Antibody substitutions at the surface of an SseB-like protein

The antibody Fv described here covers two main patches on a type III secretion system SseB-like protein from Actinomycetes. Its heavy chain (HC) meets hydrophobic helix surfaces beside an exposed strand edge, while its light chain (LC) lies over an aromatic patch bordered by acidic residues.

Target sequence: MSQQPERPPGPPITEEMREQARQTPDSWLYIVDPGYQESGENIPPEGVVGAYRIDSEGEIDEEFHHNDEYEPSEQSITMPEPTNELERVLQRVATGEAPEADLPPAVLDSDLLLYAPETDDDAIYAAEMTDGSRLVPACTSVARVPEGWPGYRTVPGSALPELLDGLDLGLNLDEGLRAVIPHSVIMETAASRG

Starting design: VH: QVQLVQSGAEVKKPGASVKVSCKASGYIDTNPRVNWVRQAPGQGLEWMGWIDPDDGDTNYAQKVQGRVTMTADTSTSTAYMDLRSLRSDDTAVYYCARPPNRRHKGVMAVWGQGTTVTVSS VL: DIVMTQTPLSLSVTPGQPASISCKSSQSPPPFNIETYAYWYLQKPGQPPQLLIYKTSNRASGVPDRFSGSGSGTDFTLKISRVEAEDVGIYYCMQRHASTPTFGQGTKVEIK

The two are predicted to dock like this:
């Protein structure tokens, strides 16, 4: 059996919370995701992070009850601060707020940092993945370049149709948020722009 | 749309192990929670566990606790389920299932095609 | 452990007639009074399961409006207003408790 850390504790219980609890014995103190609080509508169940029990004497039980149906708002989802528009598009697609189809045009409109054994090497290098597939590793910004890379070559995304030579593009492969875009899609997108 | 493609059918003897893979297709892999669900012949769906690829967190059903290990390779968008000490009642179709994106964690909206594992002497 | 109980386990329906499937959780609502959702899946013959209803009453993409879900707490219902031949299969309800999904035992729907 894999043992995992216990779920995080709830937010600190403040004196303001305790004063409110004393007025509402035998109830629950709900913790709401701040991204759901500005609506003129009722807070949906998925906007509740969890709750503390308030006992019959108005005292807060310190056990935090997590809501299994909680869906974090955008402002509550932790992702690295995006450094450019391509990274913003990538994050919107990852959260379901933009279609995948927005990604290839954003790539063509951006500068990319392709893996190289020396900085400014103008050859194209492919990596073989653990499943045997091969692709060209690239990063969306200097902030995403792994420390283990010996160097990189900056290219405009508009150069990729000719440059990739049948190999797929791998974006930010060492990050939790990564993408693989087929060369054929990059070519089709470039052709549609004219 | 994301599709999940699983490894092929396996025939195993009792006491062996099996490792099933589940690869996500599409441009972006956001590494959402991957569930494993099995279905014995003529039986209902049985949840086996899930893995969160980002931090390696897992949760296993009590029935398979101690015999199952779930892992993920985020570089290839592939999740794995390794079931050890196989018994004849482990004969089933094994499915992977996950959300379509990172925000809807735990929702089993996208399903693999299934992998038939047969355990016989 | 949580048990999700479906009734009936089998249903033989004349085409065009309604069908109703009940799903009940063995455990009371969570200690706090937050609404708990149910999910419904359809497994057509020879296919993997597919999501039909999410968050108790929302139809998944492409699901016809003759399907509807309702309920709260421990009691949930799936209704098909007019059963069609393509609706044949096994229907499963599911809930999560403490991040652990539990399926009902399934309801087989057949055409009479």
């Amino acid at each position: 059996m894999s043992q995992q850390p216990e779920r995080p504790p709830g937010p600190p219980i403040t004196e303001e919370m305790r004063e409110q609890a004393r007025q509402t014995p035998d109830s629950w103190l709900y913790i709401v995701d701040p991204g759901y609080q500005e609506s003129g509508e009722n807070i949906p169940p998925e906007g509740v992070v969890g709750a503390y029990r308030i006992d019959s004497e108005g005292e807060i039980d310190e056990e935090f009850h997590h809501n299994d149906e909680y869906e974090p708002s955008e402002q509550s989802i932790t992702m690295p601060e995006p450094t450019n528009e391509l990274e913003r598009v990538l994050q919107r697609v990852a959260t379901g707020e933009a279609p995948e189809a927005d990604l290839p045009p954003a790539v063509l409109d951006s500068d990319l940092l392709l893996y190289a054994p020396e900085t400014d090497d103008d050859a194209i290098y492919a990596a073989e993945m653990t499943d045997g597939s091969r692709l060209v590793p690239a990063c969306t910004s200097v902030a995403r370049v792994p420390e283990g890379w010996p160097g990189y070559r900056t290219v405009p995304g508009s150069a990729l149709p000719e440059l990739l030579d049948g190999l797929d593009l791998g974006l930010n492969l060492d990050e939790g948020l990564r993408a693989v875009i087929p060369h054929s899609v990059i070519m089709e997108t470039a052709a549609s722009r004219g | 749309q994301v599709q999940l493609v699983q490894s092929g059918a396996e025939v195993k003897k009792p006491g062996a192990s099996v490792k099933v893979s589940c690869k996500a297709s599409g441009y972006i892999d956001t590494n959402p929670r991957v569930n494993w669900v099995r279905q014995a012949p003529g039986q209902g769906l049985e949840w086996m566990g899930w893995i969160d690829p980002d931090d390696g967190d897992t949760n296993y059903a009590q029935k398979v606790q101690g015999r199952v290990t779930m892992t993920a390779d985020t570089s290839t968008s592939t999740a794995y389920m390794d079931l050890r000490s196989l018994r004849s009642d482990d004969t089933a179709v094994y499915y992977c299932a996950r959300p379509p994106n990172r925000r809807h964690k735990g929702v089993m909206a996208v399903w693999g095609q299934g992998t038939t594992v047969t355990v016989s002497s | 452990d949580i048990v999700m109980t479906q009734t009936p386990l089998s249903l033989s329906v004349t085409p065009g007639q309604p069908a109703s499937i009940s799903c009940k959780s063995s455990q009371s609502p969570p200690p706090f009074n937050i609404e708990t959702y149910a999910y419904w899946y359809l497994q057509k013959p020879g296919q993997p399961p597919q999501l039909l209803i999410y968050k108790t009453s929302n139809r998944a993409s492409g699901v016809p409006d003759r399907f509807s879900g309702s309920g709260s707490g421990t009691d949930f219902t799936l209704k098909i207003s007019r059963v069609e031949a393509e609706d044949v299969g096994i229907y499963y309800c599911m809930q999560r408790h403490a991040s652990t999904p539990t399926f009902g035992q399934g309801t087989k729907v057949e055409i009479k």

All structures and outcomes here are computed predictions, plausible but untested by experiment. Binder residues are marked HC or LC, and unmarked residues belong to the target. Numbering runs sequentially along each chain rather than following an antibody scheme. Each round is compared with the working design, the best variant so far.

1. LC p.Phe32Asn with LC p.His97Val reduces predicted binding, and the starting design stays. LC Phe32 nestles among Trp28, Tyr30, Ala51, His65, His66 and Asn67, whereas LC His97 only grazes Asp68. A small polar asparagine probably fills that aromatic patch poorly, but the variant cannot be placed reliably, and neither substitution is tested alone.

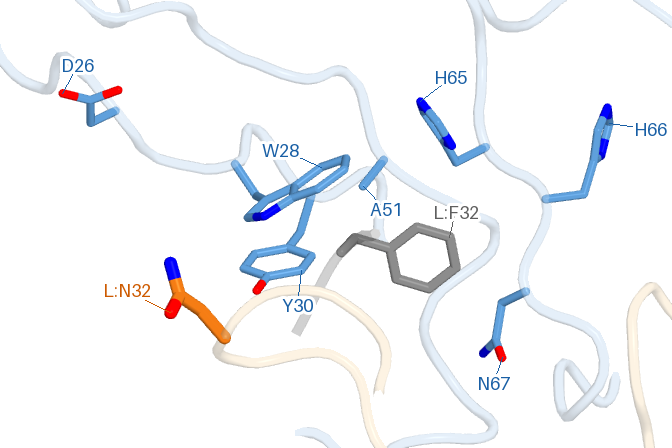
LC p.Phe32Asn overlaid on the earlier pose near Trp28, Tyr30 and His65, with the old side chain gray, the new one orange and target residues blue. Throughout, dashed lines are the polar contacts of just the one model drawn; the discussion ignores those that don't recur across predictions.

2. HC p.Arg102Leu gives much higher predicted affinity and enters the working design. This CDR-H3 position keeps its backbone hydrogen bond to Ala94, and leucine adds packing against the same residue. A nonpolar side chain seems to suit this helix surface better than a charged one, even though LC Pro31 loses a backbone hydrogen bond to Trp28.

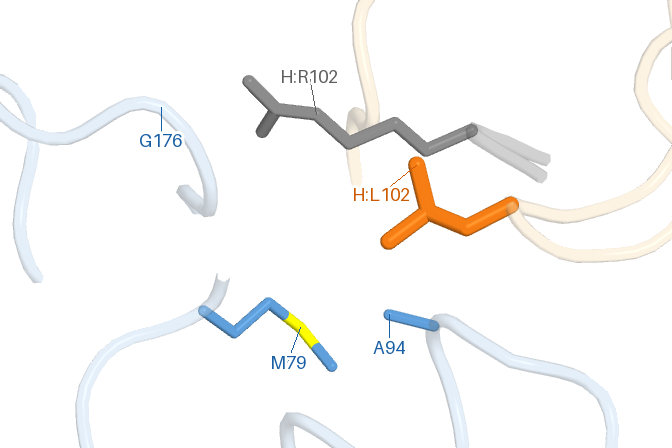
HC p.Arg102Leu beside Met79, Ala94 and Gly176.

3. The pair LC p.Pro31Leu and LC p.Tyr37Lys is predicted to be deleterious and is dropped. In CDR-L1, the new leucine reaches Trp28 and His65, but lysine gives up the tyrosine's packing against Pro45 and Glu69 and its hydrogen bond to Glu46. LC Lys55 also loses its salt bridge to Glu46. Positive charge alone may be a poor replacement for a well-seated ring, even among acidic residues.

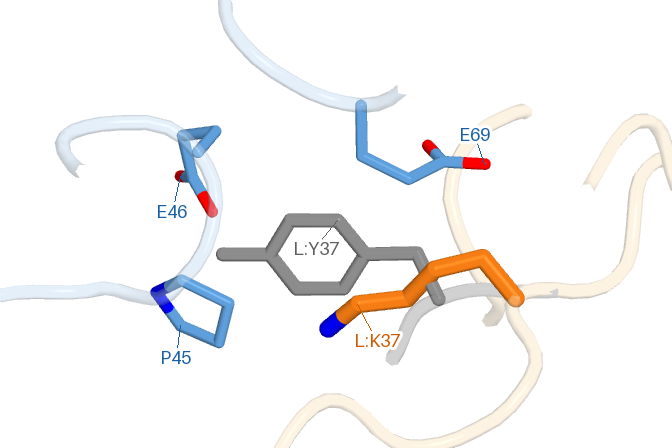
LC p.Tyr37Lys with Pro45, Glu46 and Glu69.

4. With HC p.Ile28Val, predicted binding is essentially unchanged, so the working design keeps isoleucine. Both residues contact Leu90 and Val93 from CDR-H1 and make a backbone hydrogen bond to Glu100. Valine trades Leu103 for Ala94, suggesting that this hydrophobic site accepts either branched side chain.

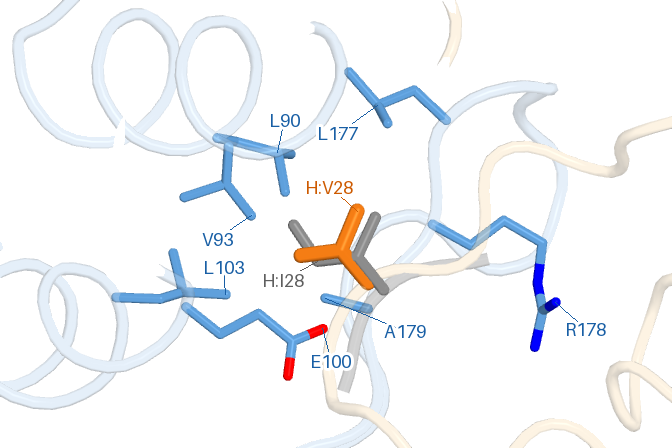
HC p.Ile28Val among Leu90, Val93, Glu100 and Leu103.

5. Combining HC p.Thr30Phe with HC p.Arg33Lys improves predicted binding, and both are carried forward. Their own contacts do not explain this: phenylalanine gives up the threonine's packing against Ala94 and merely brushes Gly176 and Leu177, while lysine has no stable partner. The benefit may be indirect, since HC Ile28 gains contact with Leu177 and LC Ile34 with Asn67.

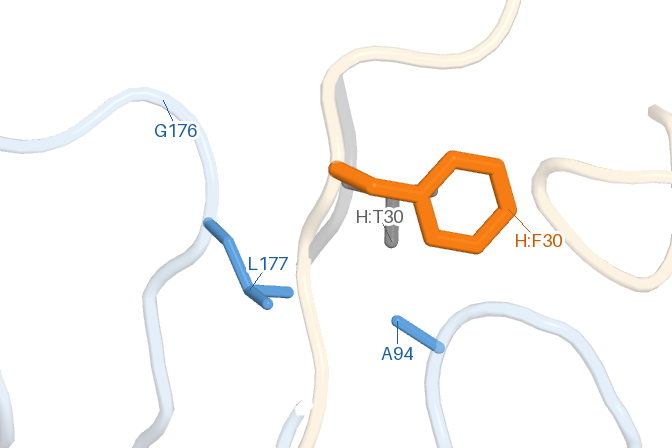
HC p.Thr30Phe near Ala94, Gly176 and Leu177.

6. HC p.Gly26Tyr together with HC p.Tyr27Lys lowers predicted affinity sharply, and neither is kept. HC Tyr27 lies against Glu100, Leu103, Pro104, Ile181, Pro182 and Val185. Lysine retains only the backbone pairing with Val180, and the new HC Tyr26 hardly reaches the target. Uncovering this largely nonpolar surface is probably costly, although either substitution could contribute.

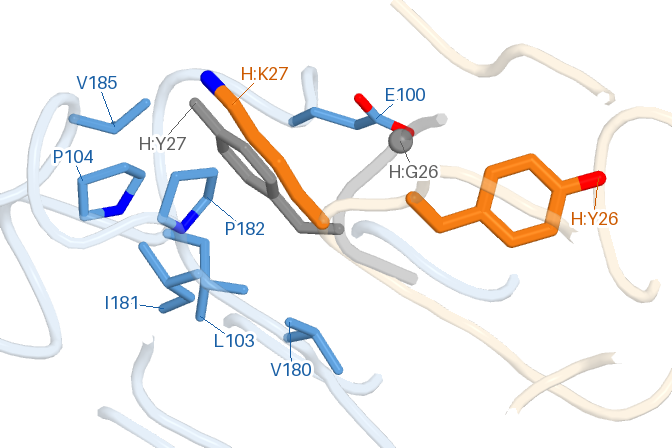
HC p.Gly26Tyr and HC p.Tyr27Lys with Glu100, Pro104, Val180 and Pro182.

7. After HC p.Arg103Glu and LC p.Phe32Leu, predicted binding is reduced, and the working design stands. HC Arg103 forms salt bridges with Glu74 and Glu97, whereas glutamate shares their charge and rests against Thr95 instead. LC Leu32 makes no lasting contact with the aromatic patch that phenylalanine occupies. The two effects cannot be separated here.

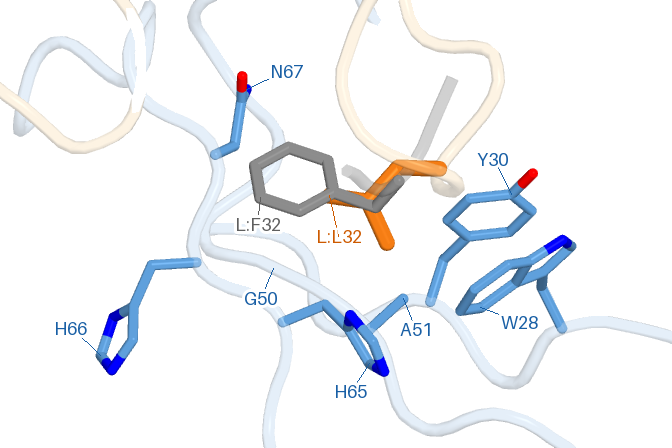
LC p.Phe32Leu beside Trp28, Tyr30, Ala51 and His65.

8. HC p.Arg103Lys is predicted to be neutral and is not adopted. Lysine keeps the positive charge but loses the salt bridges to Glu74 and Glu97, only skimming Glu71 and Thr95. Those bridges therefore appear dispensable, as often happens when charged groups can interact with water instead.

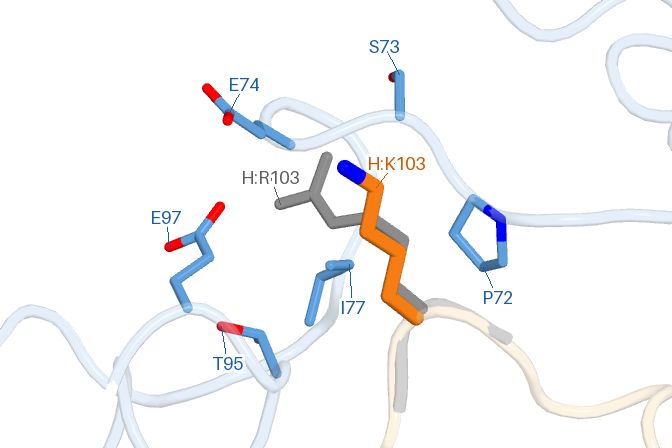
HC p.Arg103Lys near Glu74, Thr95 and Glu97.

9. HC p.Ile28Tyr with HC p.Asp55Gln greatly reduces predicted binding, so both are discarded. Tyrosine contacts Val93, Ala94, Glu100 and Ala179, but loses Leu90, Leu103, Leu177 and the backbone hydrogen bond to Glu100. Its ring may be too bulky for a site that accepts isoleucine and valine. HC Gln55, in CDR-H2, scarcely meets Pro8, though its influence cannot be excluded.

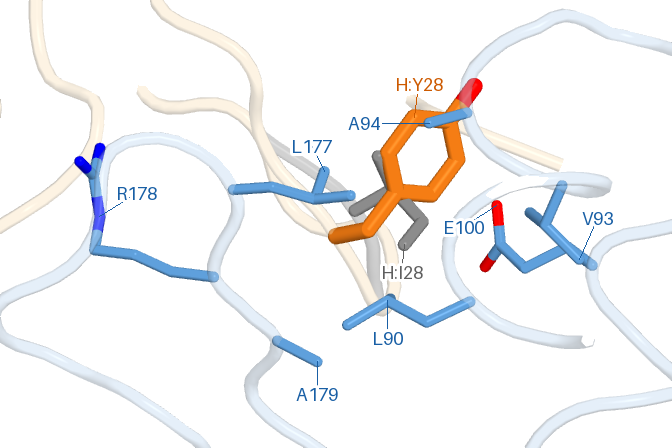
HC p.Ile28Tyr among Leu90, Val93, Ala94 and Ala179.

10. Together, HC p.Ile28Val and LC p.Ile34Thr are predicted to be beneficial, and both join the working design. Valine holds on to Leu90, Val93 and Glu100, while threonine relinquishes packing against Tyr30, Pro45, Val48 and Asn67. These contacts offer no clear reason for the gain. The neutral result for valine in round 4 hints at a role for threonine, but that comparison uses a different background.

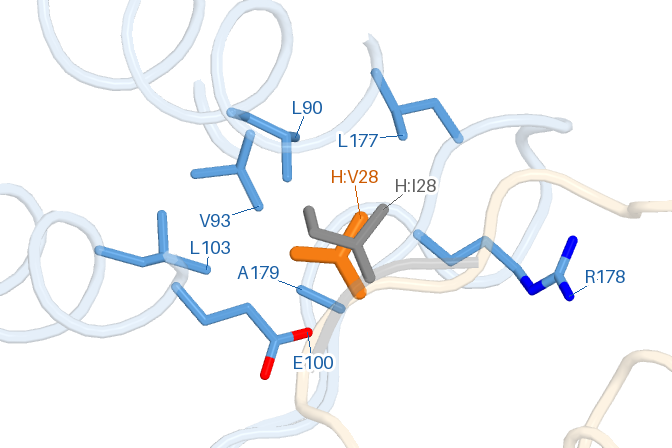
HC p.Ile28Val with Leu90, Val93, Leu103 and Leu177.

11. For HC p.Tyr27Val, predicted affinity is far lower, and tyrosine stays. Valine preserves the backbone hydrogen bonds to Glu100 and Val180 but no longer reaches Pro104, Pro182 or Val185. This single substitution suggests that backbone pairing is not enough, and that the ring's broad contact with nonpolar residues matters.

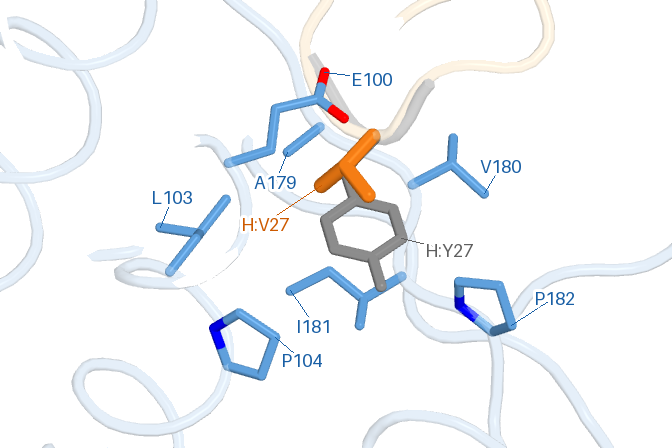
HC p.Tyr27Val beside Glu100, Pro104, Val180 and Pro182.

12. LC p.Phe32Trp leaves predicted binding about the same, and phenylalanine is retained. Tryptophan still covers Trp28, Tyr30, Ala51 and His65, though not His66 or Asn67. Read alongside the asparagine and leucine variants, each of which carries a second substitution, this suggests a preference for an aromatic ring, with no reward for a larger one.

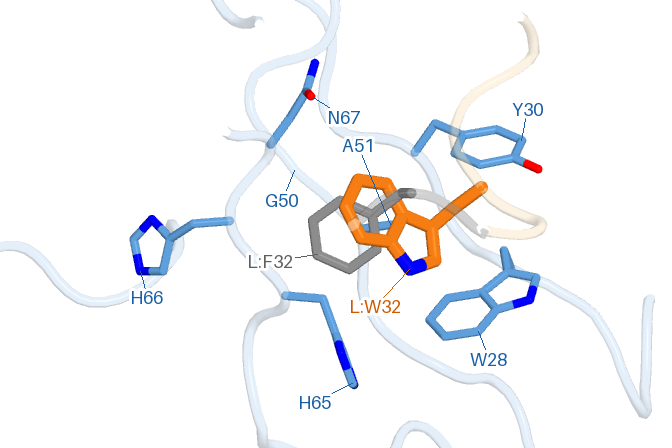
LC p.Phe32Trp near Trp28, Tyr30, Ala51 and His65.

13. On its own, HC p.Gly26Tyr is predicted to be strongly deleterious and is set aside. Neither residue makes much contact with the target, but neighbouring HC Tyr27 loses its backbone hydrogen bond to Glu100. Glycine may permit a loop shape that tyrosine cannot easily adopt. The loss in round 6 therefore need not come from lysine alone.

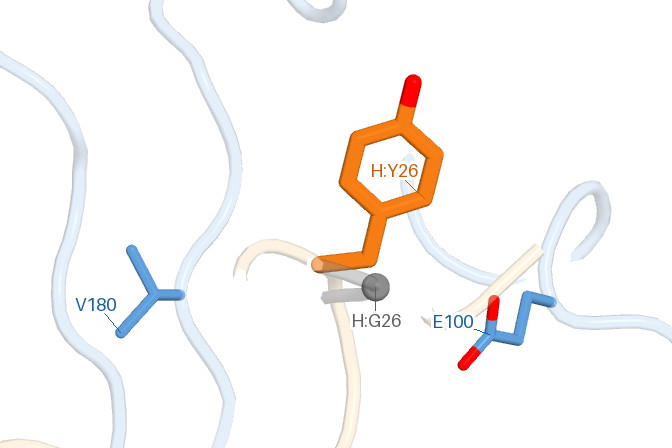
HC p.Gly26Tyr with Glu100 and Val180.

14. HC p.Asp29Leu causes a large fall in predicted affinity and is not kept. Leucine maintains the backbone pairing with Arg178 and adds packing against Val93, Ala94 and Ala179. However, the aspartate's salt bridge to Arg178 disappears, as does the hydrogen bond from HC Asn31 to that arginine. The added hydrophobic contact apparently cannot replace this polar network.

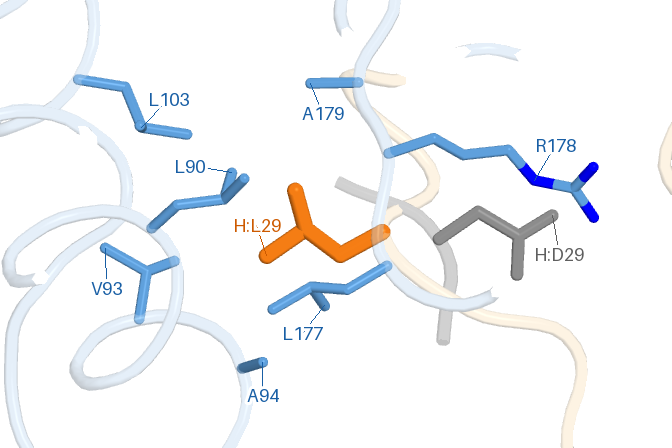
HC p.Asp29Leu among Val93, Ala94, Arg178 and Ala179.

The best design overall comes from round 10, with predicted binding much improved over the start. It carries HC p.Ile28Val, HC p.Thr30Phe, HC p.Arg33Lys, HC p.Arg102Leu and LC p.Ile34Thr.

Final design: VH: QVQLVQSGAEVKKPGASVKVSCKASGYVDFNPKVNWVRQAPGQGLEWMGWIDPDDGDTNYAQKVQGRVTMTADTSTSTAYMDLRSLRSDDTAVYYCARPPNLRHKGVMAVWGQGTTVTVSS VL: DIVMTQTPLSLSVTPGQPASISCKSSQSPPPFNTETYAYWYLQKPGQPPQLLIYKTSNRASGVPDRFSGSGSGTDFTLKISRVEAEDVGIYYCMQRHASTPTFGQGTKVEIK

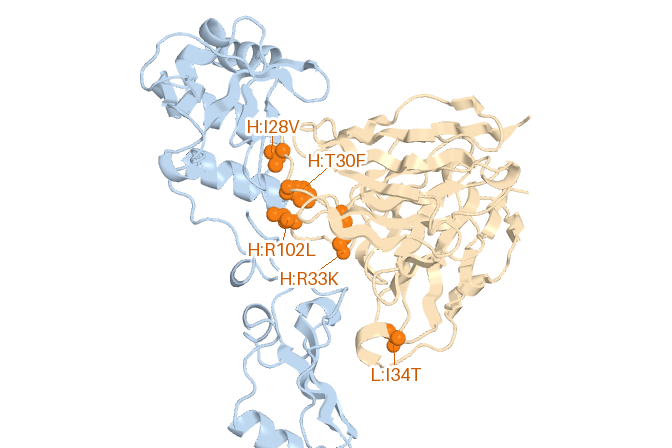
The final complex, with the target pale blue, the binder pale orange and side chains that differ from the start as orange spheres.

The predictions favor a binder anchored by CDR-H1, whose backbone pairs with Arg178 and Val180. They prefer glycine at HC 26, tyrosine at HC 27 to cover Pro104 and Pro182, a compact branched residue at HC 28 against Leu90 and Val93, and aspartate at HC 29 facing Arg178. Elsewhere they favor leucine at HC 102 against Ala94 and, on the less certain evidence of paired substitutions, an aromatic ring at LC 32 and tyrosine at LC 37. They argue against bulky rings at HC 26 or HC 28, against removing the well-seated aromatic side chains, and against trading the Arg178 salt bridge for more hydrophobic contact.